# Antibody substitutions against a Streptomyces MBL fold metallo-hydrolase

Target, an MBL fold metallo-hydrolase from Streptomyces (possibly one domain of it): REVEDGDILDFGGGAVVIAVPGHTEGSIALHLPEPAVLFTGDAVANVGRTMLGVFNTDRARAIESLHRLAKLEVETAVFGHGDPIGRGATAALQAAAAATM

Starting antibody Fv, numbered sequentially along each chain: VH: QVQLVQSGAEVKKPGASVKVSCRASGYDFTMSTISWVRQAPGQGLEWMGWIFPLVGMTDYSQKLQGRVTMTTDTSTNTVYMELRTLQSDDTAVYYCARGAELKRRPGSGGELDVWGQGTTVTVSS VL: DVVMTQSPLSLPVTLGQPASISCRSSQSLLHKNGNNYLNWFQQGPGQSPRRLIYKASNRDSGVPDRFSGSGSGTDFTLKISRVEAEDVGVYYCMQSFHSRLTFGGGTKVEIK

Co-folded model of the target and the binder:
């Protein structure tokens, strides 16, 4: 069974799957809009600073994916690598996206 | 029928690690999270974290962050929970339980609807 | 973290009589979709926990109708209309509104 952008992982009132290709073609993030929580997987890392994930198979696509995530309202972010951000994660994601420009 | 079967009891010394397995059957293993929950003797239930096998995505309790790692083997429909740097207060029964399911639409939201039989881990004092 | 507080901690009951267990959450569990993400579990002696109630008031398959859940927001109740001998055990509430699941401290139900 294939995973699609917009599929729902059914906890917390629904975690929305966001396709975030770039690290791999099938990379996903999970967004819980009401609690404003984002699980970025390896699309984004937070090791010392929030930054584009590393070891991407397609960096241009990875940057596009990061910019999509930076448009979300996110308080808490959990990353594949690095410490979570407990509050104000949108600003960190936006800064990471701006750094790719 | 949906079933979660865990590995057998473990006895460990302080400072060691333990890796408990949980094999799933009767449903699409990759499409639901698995949570781990532990219970120290005479105590309540403590959530440790979940893993989403489809992509290996995890979230761990803050208390255990840095000491716990959850992994999967999709060829055997098995989740592993590894807890490192064991101390005596890690003595507990460790359960795996099925969590959230991936769906096209919001569904029932059934967390922890099926539980494994538990694995006793004793950290010798 | 969301703190879940149960009362009472111990609940001795007479067979055939009602029992009521309270669970309070430090944060609202009411989602915009109208559901409360509060669950109830039962654990008999030496057994794995078993889910009884999900989304505050929905009984799982195979759960007797003498069990009912109610409440919204921060205050929730599990009721057993007529306690039977098999109902002995510890009952836990659990919130699943947030990505980190948290349990109440448990309520031990025993026959007096």
């Amino acid at each position: 069974r294939e995973v699609e952008d917009g599929d729902i992982l059914d906890f917390g009132g629904g975690a929305v799957v966001i396709a975030v290709p770039g690290h791999t073609e099938g990379s996903i993030a999970l967004h819980l809009p009401e609690p404003a929580v984002l699980f970025t997987g390896d699309a984004v890392a937070n090791v010392g600073r929030t930054m584009l994930g590393v070891f991407n198979t397609d960096r241009a696509r990875a940057i596009e994916s990061l910019h999509r995530l930076a448009k979300l309202e996110v308080e808490t972010a959990v990353f594949g690598h690095g410490d979570p951000i407990g509050r104000g994660a949108t600003a960190a994601l936006q800064a990471a996206a701006a750094a790719t420009m | 029928q949906v079933q979660l079967v865990q590995s057998g009891a473990e006895v460990k010394k302080p400072g060691a690690s333990v890796k408990v397995s949980c094999r799933a059957s009767g449903y699409d293993f990759t499409m639901s999270t698995i949570s781990w929950v532990r219970q120290a003797p005479g105590q309540g239930l403590e959530w440790m974290g979940w893993i989403f096998p489809l992509v290996g995505m995890t979230d761990y309790s803050q208390k255990l962050q840095g000491r716990v790692t959850m992994t999967t083997d999709t060829s055997t429909n098995t989740v592993y929970m590894e807890l490192r740097t064991l101390q005596s207060d890690d003595t507990a029964v460790y359960y795996c339980a099925r969590g959230a399911e991936l769906k096209r639409r919001p569904g029932s939201g059934g967390e922890l609807d099926v539980w494994g039989q538990g694995t006793t881990v004793t950290v010798s004092s | 973290d969301v703190v879940m507080t149960q009362s009472p901690l111990s609940l001795p009951v007479t067979l055939g009589q009602p029992a009521s267990i309270s669970c309070r959450s430090s944060q609202s569990l009411l989602h915009k979709n109208g559901n409360n993400y509060l669950n109830w579990f039962q654990q008999g002696p030496g057994q794995s926990p078993r889910r009884l109630i999900y989304k505050a008031s929905n009984r799982d398959s195979g759960v007797p109708d003498r069990f009912s859940g109610s409440g919204s927001g921060t205050d929730f109740t599990l009721k057993i209309s007529r306690v039977e001998a098999e109902d002995v055990g510890v009952y836990y509430c659990m919130q699943s509104f947030h990505s980190r699941l948290t349990f109440g401290g448990g309520t031990k139900v025993e026959i007096k």

All structures and effects here come from comparing computed models, not from measurements.

## Heavy-chain D59S

Q: What does heavy-chain D59S do to the starting design, our baseline?

A: Predicted affinity falls. In CDR-H2, serine rests against target F39 just as aspartate does, while elsewhere light-chain K32 loses its backbone hydrogen bond to target E34. The local contacts do not explain the drop. D59 stays.

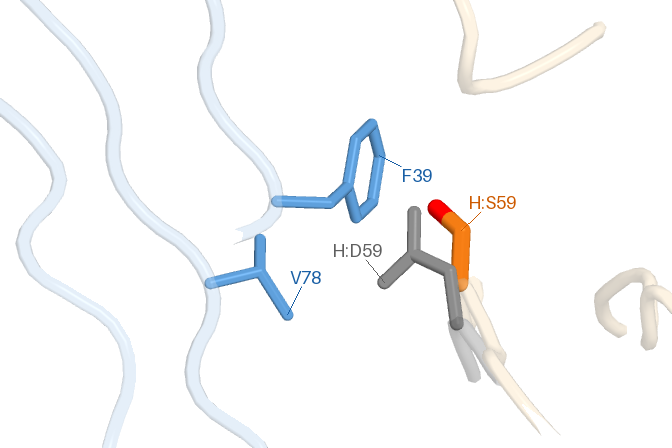
Heavy-chain D59S near target F39 and V78, with the old side chain gray, the new one orange and target residues blue. Dashes in these pictures mark polar contacts in a single prediction; only those that persist from model to model count as bonds in the text.

## Heavy-chain E101I and light-chain H31F

Q: How do heavy-chain E101I and light-chain H31F fare together?

A: Predicted affinity is about the same, so neither is kept. CDR-H3 position 101 bonds to target D10 backbone to backbone, which isoleucine can also do. In CDR-L1, phenylalanine takes over histidine's packing against target G13 and E34, though neighboring K32 loses hold of E34.

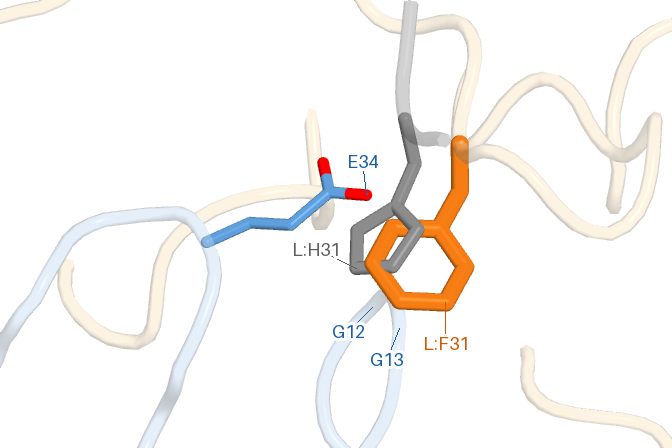
Light-chain H31F with target G12, G13 and E34.

## Heavy-chain A100L and light-chain F97L

Q: What happens with heavy-chain A100L and light-chain F97L?

A: Computed binding goes down sharply, and both are discarded. The mutant cannot be placed reliably on the target. In the baseline, A100 in CDR-H3 nestles against target L9, D10 and F11, and F97 in CDR-L3 lies against target E34. Leucine may be too large for alanine's space, but either substitution could be responsible.

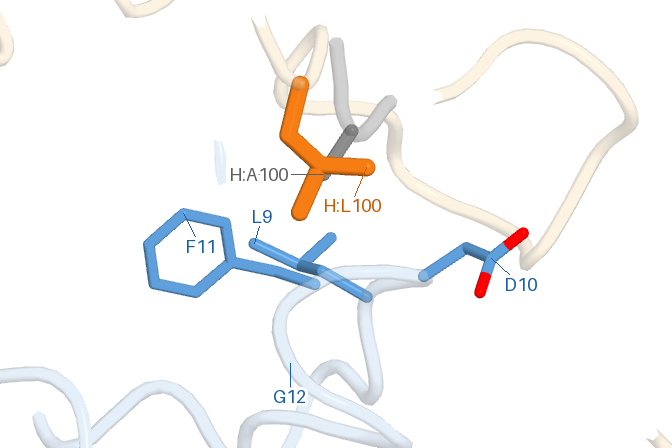
Heavy-chain A100L with target L9, D10, F11 and G12.

## Light-chain N33L and Y37L

Q: What comes of light-chain N33L and Y37L in CDR-L1?

A: Predicted affinity holds steady, and the baseline stands. Position 33 loses its faint contact with target G13, and position 37 goes from packing on G13 to grazing G12 and G13. Light-chain H31 gains a hydrogen bond to the G13 backbone, perhaps compensating.

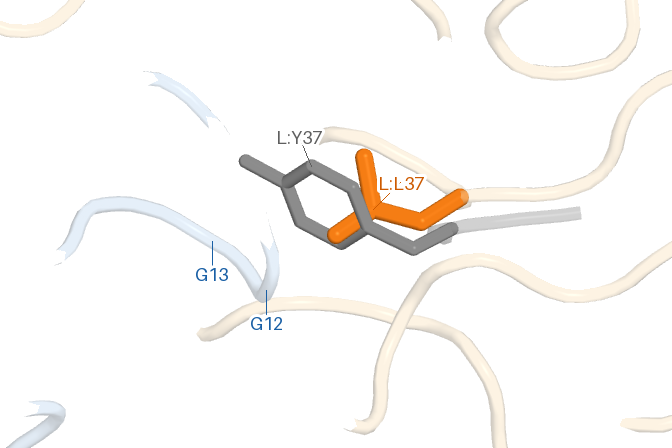
Light-chain Y37L beside target G12 and G13.

## Heavy-chain L102Y and G107R

Q: How does CDR-H3 respond to heavy-chain L102Y and G107R?

A: Predicted affinity decreases steeply, so both are dropped. No dependable pose emerges. Baseline L102 sits against target V3, D7 and L9, while G107 only brushes D10. Tyrosine might crowd that site, or losing glycine might distort the loop.

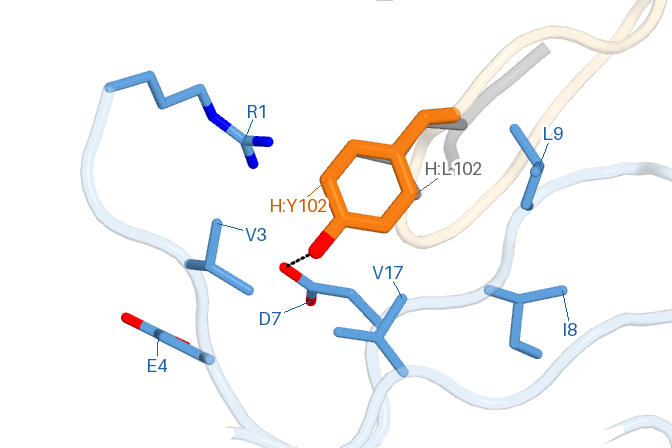
Heavy-chain L102Y among target R1, V3, E4, D7, I8, L9 and V17.

## Heavy-chain M57L and S108W

Q: What is the effect of heavy-chain M57L with S108W?

A: Predicted affinity is lower, and neither is retained. Leucine in CDR-H2 preserves methionine's contacts with target L30 and F39, and position 108 in CDR-H3 keeps its backbone hydrogen bond to target D10. Heavy-chain R104 stops packing on target D7, while heavy-chain Q65 reaches target P84. These shifts offer no clear cause.

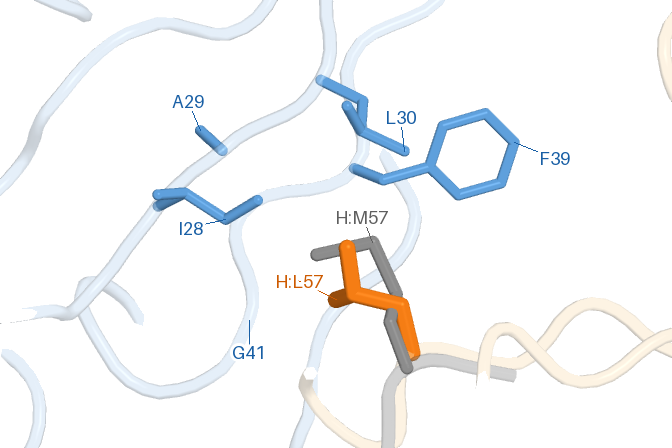
Heavy-chain M57L with target I28, A29, L30, F39 and G41.

## Heavy-chain W50D and light-chain F97Y

Q: Where does heavy-chain W50D with light-chain F97Y lead?

A: Predicted affinity falls a long way, and the baseline remains. The modelled pose becomes uncertain. W50 in CDR-H2 normally covers target F11 and F39, and a small, charged aspartate is probably a poor partner for those rings. Still, the hydroxyl added at position 97, beside target E34, may also contribute.

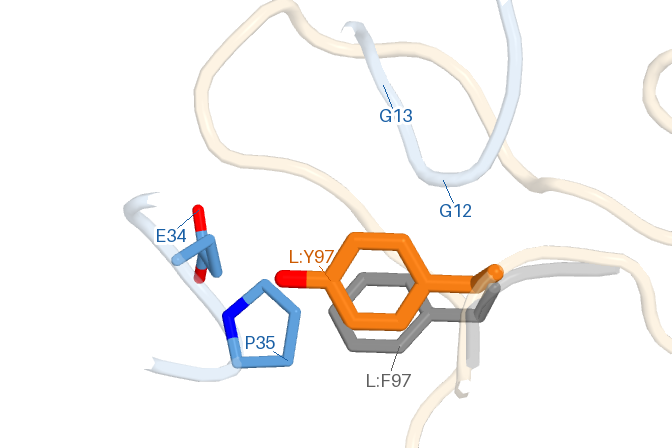
Light-chain F97Y, overlaid on the baseline pose, with target G12, G13, E34 and P35.

## Heavy-chain V55I and S108D

Q: What about heavy-chain V55I and S108D?

A: Computed binding hardly moves, so both are set aside. In CDR-H2, isoleucine meets target I28 as valine does, its extra carbon finding no new partner. Position 108 gives up its backbone hydrogen bond and only skims target D10, suggesting that bond is dispensable.

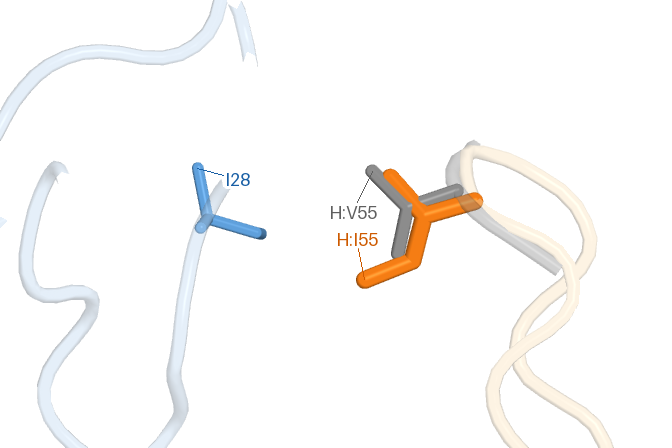
Heavy-chain V55I next to target I28.

## Light-chain L30F

Q: What does light-chain L30F do alone?

A: Predicted affinity is essentially unchanged, and L30 stays. Either side chain at this CDR-L1 position only just reaches target E34, so the ring likely has little surface to cover.

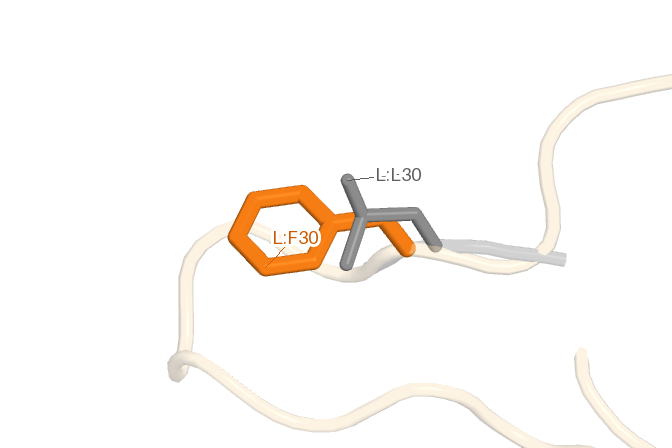
Light-chain L30F, with no target residue close enough to draw.

## Heavy-chain M57I and R105V

Q: How do heavy-chain M57I and R105V compare with the baseline?

A: Predicted affinity stays level, and neither carries forward. Isoleucine keeps target L30 and F39 and adds G41, while heavy-chain Q65 again meets target P84. In CDR-H3, valine loses arginine's marginal contact with target I8. Methionine therefore seems replaceable here, though isoleucine shows no net benefit in this pairing.

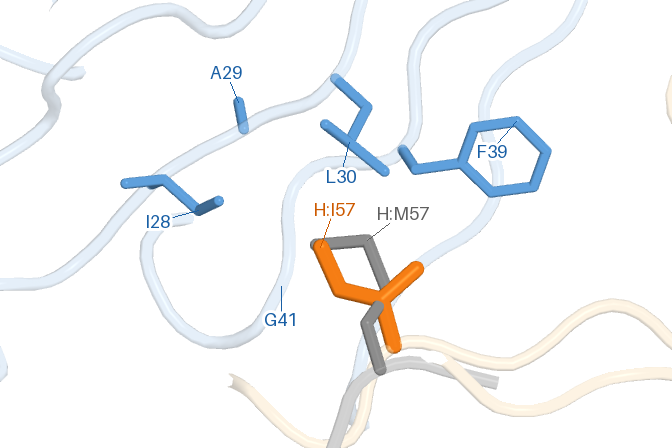
Heavy-chain M57I with target I28, A29, L30, F39 and G41.

## Heavy-chain S108Y and light-chain K32R

Q: What follows from heavy-chain S108Y plus light-chain K32R?

A: Computed binding is much as before, so the baseline stands. Arginine in CDR-L1 retains the backbone hydrogen bond to target E34 and forms a salt bridge with it, while position 108 loses its bond to target D10. The effects may cancel, or both may be small.

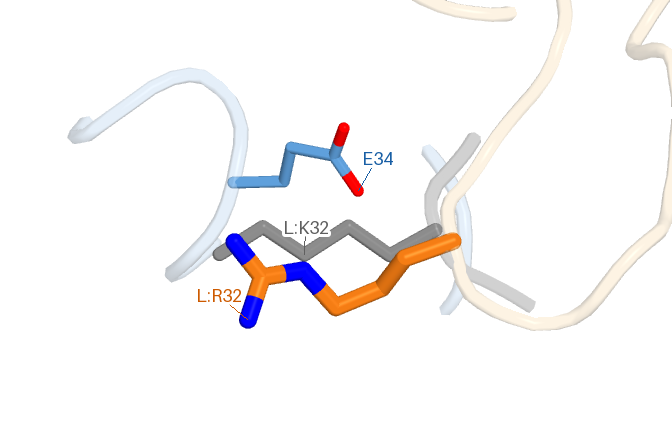
Light-chain K32R and target E34.

## Heavy-chain A100L and light-chain Y37R

Q: How does heavy-chain A100L behave alongside light-chain Y37R?

A: Predicted affinity is far lower, and both are rejected. There is no trustworthy pose to inspect. Arginine replaces a ring lying on target G13, which could be disruptive. But A100L now appears in two steep declines with different partners, making crowding at target L9, D10 and F11 a likely, unproven cause.

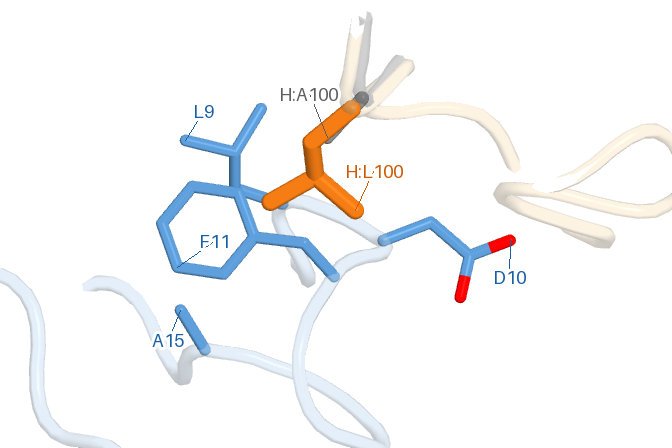
Heavy-chain A100L, overlaid on the baseline pose, with target L9, D10, F11 and A15.

## Heavy-chain F52W

Q: What does heavy-chain F52W do in CDR-H2?

A: Predicted affinity rises, and this mutant becomes the baseline. Phenylalanine packs only on target L9, whereas tryptophan also reaches V3, I28 and L30. This lone substitution earns the credit, probably because the broader ring buries more of a hydrophobic patch spanning several strands.

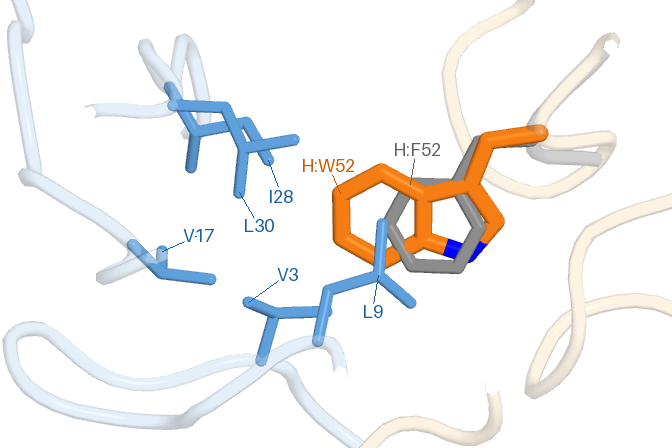
Heavy-chain F52W with target V3, L9, V17, I28 and L30.

## Heavy-chain M31R and E101Q

Q: What happens when heavy-chain M31R and E101Q are added?

A: Computed binding goes up, and both join the baseline. The contacts do not show why. In CDR-H1, methionine's packing on target R1 gives way to arginine's light touch on R1 and E2. Glutamine keeps the backbone pairing with target D10, and heavy-chain R104 loses packing on target D7.

A more positive binder may suit this acidic stretch. However, E101I removes the same charge without a gain in its own pairing, so neither substitution can be singled out.

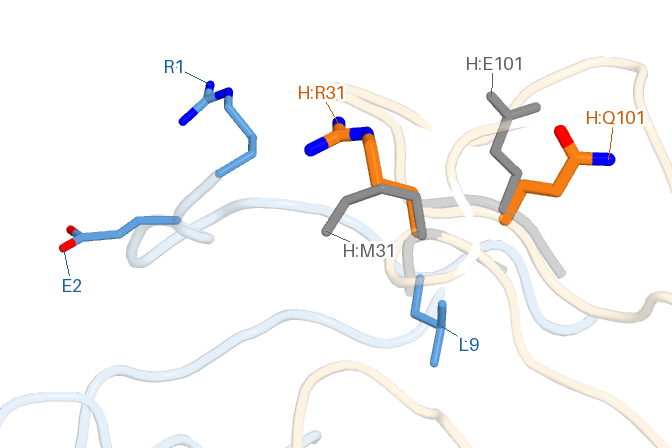
Heavy-chain E101Q and M31R with target R1, E2 and L9.

## Heavy-chain D113P and light-chain S99P

Q: What is the result of heavy-chain D113P with light-chain S99P?

A: Predicted affinity increases, and both are kept. In CDR-L3, baseline serine contacts target F11 and F39, and proline's nonpolar ring extends that to L32 and V37. Heavy-chain D59 and Q65 pick up target V78 and P84, respectively, and light-chain F97 reaches P35, though light-chain H31 loses a hydrogen bond to E34.

The added hydrophobic packing is a plausible cause. Position 113 makes no lasting target contact before or after, but proline there could help by shaping CDR-H3.

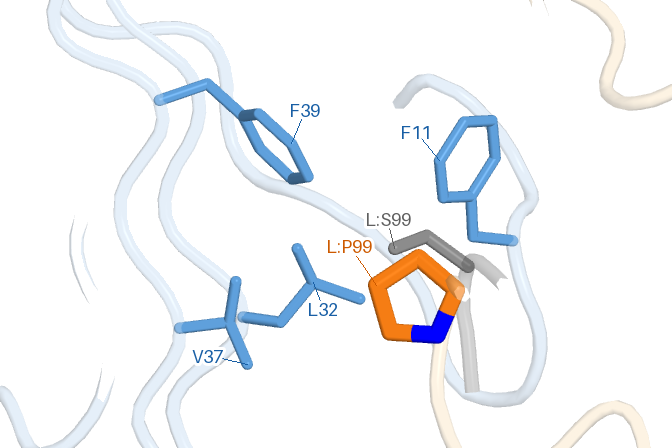
Light-chain S99P with target F11, L32, V37 and F39.

## The resulting design

The best design combines heavy-chain M31R, F52W, E101Q and D113P with light-chain S99P. Its modelled interface is confident, and its predicted affinity is far higher than at the start.

Final sequence: VH: QVQLVQSGAEVKKPGASVKVSCRASGYDFTRSTISWVRQAPGQGLEWMGWIWPLVGMTDYSQKLQGRVTMTTDTSTNTVYMELRTLQSDDTAVYYCARGAQLKRRPGSGGELPVWGQGTTVTVSS VL: DVVMTQSPLSLPVTLGQPASISCRSSQSLLHKNGNNYLNWFQQGPGQSPRRLIYKASNRDSGVPDRFSGSGSGTDFTLKISRVEAEDVGVYYCMQSFHPRLTFGGGTKVEIK

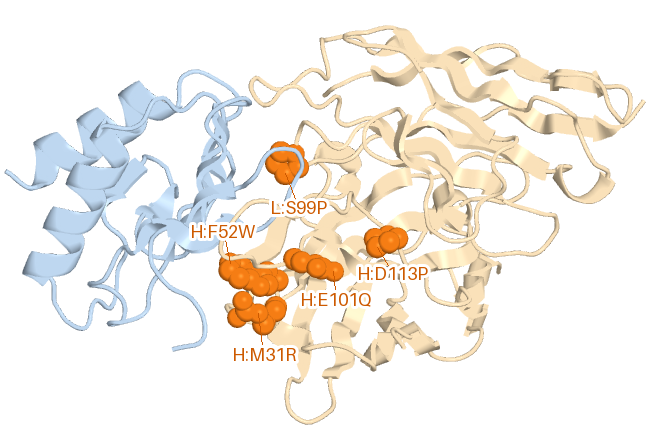
The final complex, with the target pale blue, the binder pale orange and side chains that differ from the start as orange spheres.

## What this target wants

The predictions favor nonpolar coverage of target L9, F11, I28, L30, L32, V37 and F39. Aromatic heavy-chain W50 and W52 supply much of it, alongside medium-sized hydrophobic residues at heavy-chain 55, 57 and 102 and compact light-chain P99. W52 is the only gain isolated on its own.

Around that patch, the models favor backbone pairing from heavy-chain 101 and 103 to target D10 and I8, and from light-chain 96 to G12. Positive side chains suit the acidic rim, with heavy-chain R104 bridging to target D7 and light-chain K32 to E34.

The predictions argue for keeping heavy-chain D59 over serine. With less certainty, since these come from pairs, they warn against enlarging heavy-chain A100, L102 or G107, charging heavy-chain W50, replacing light-chain F97, or combining heavy-chain M57L with S108W. Extra bulk where the target is almost out of reach, as at light-chain 30, brings no predicted benefit.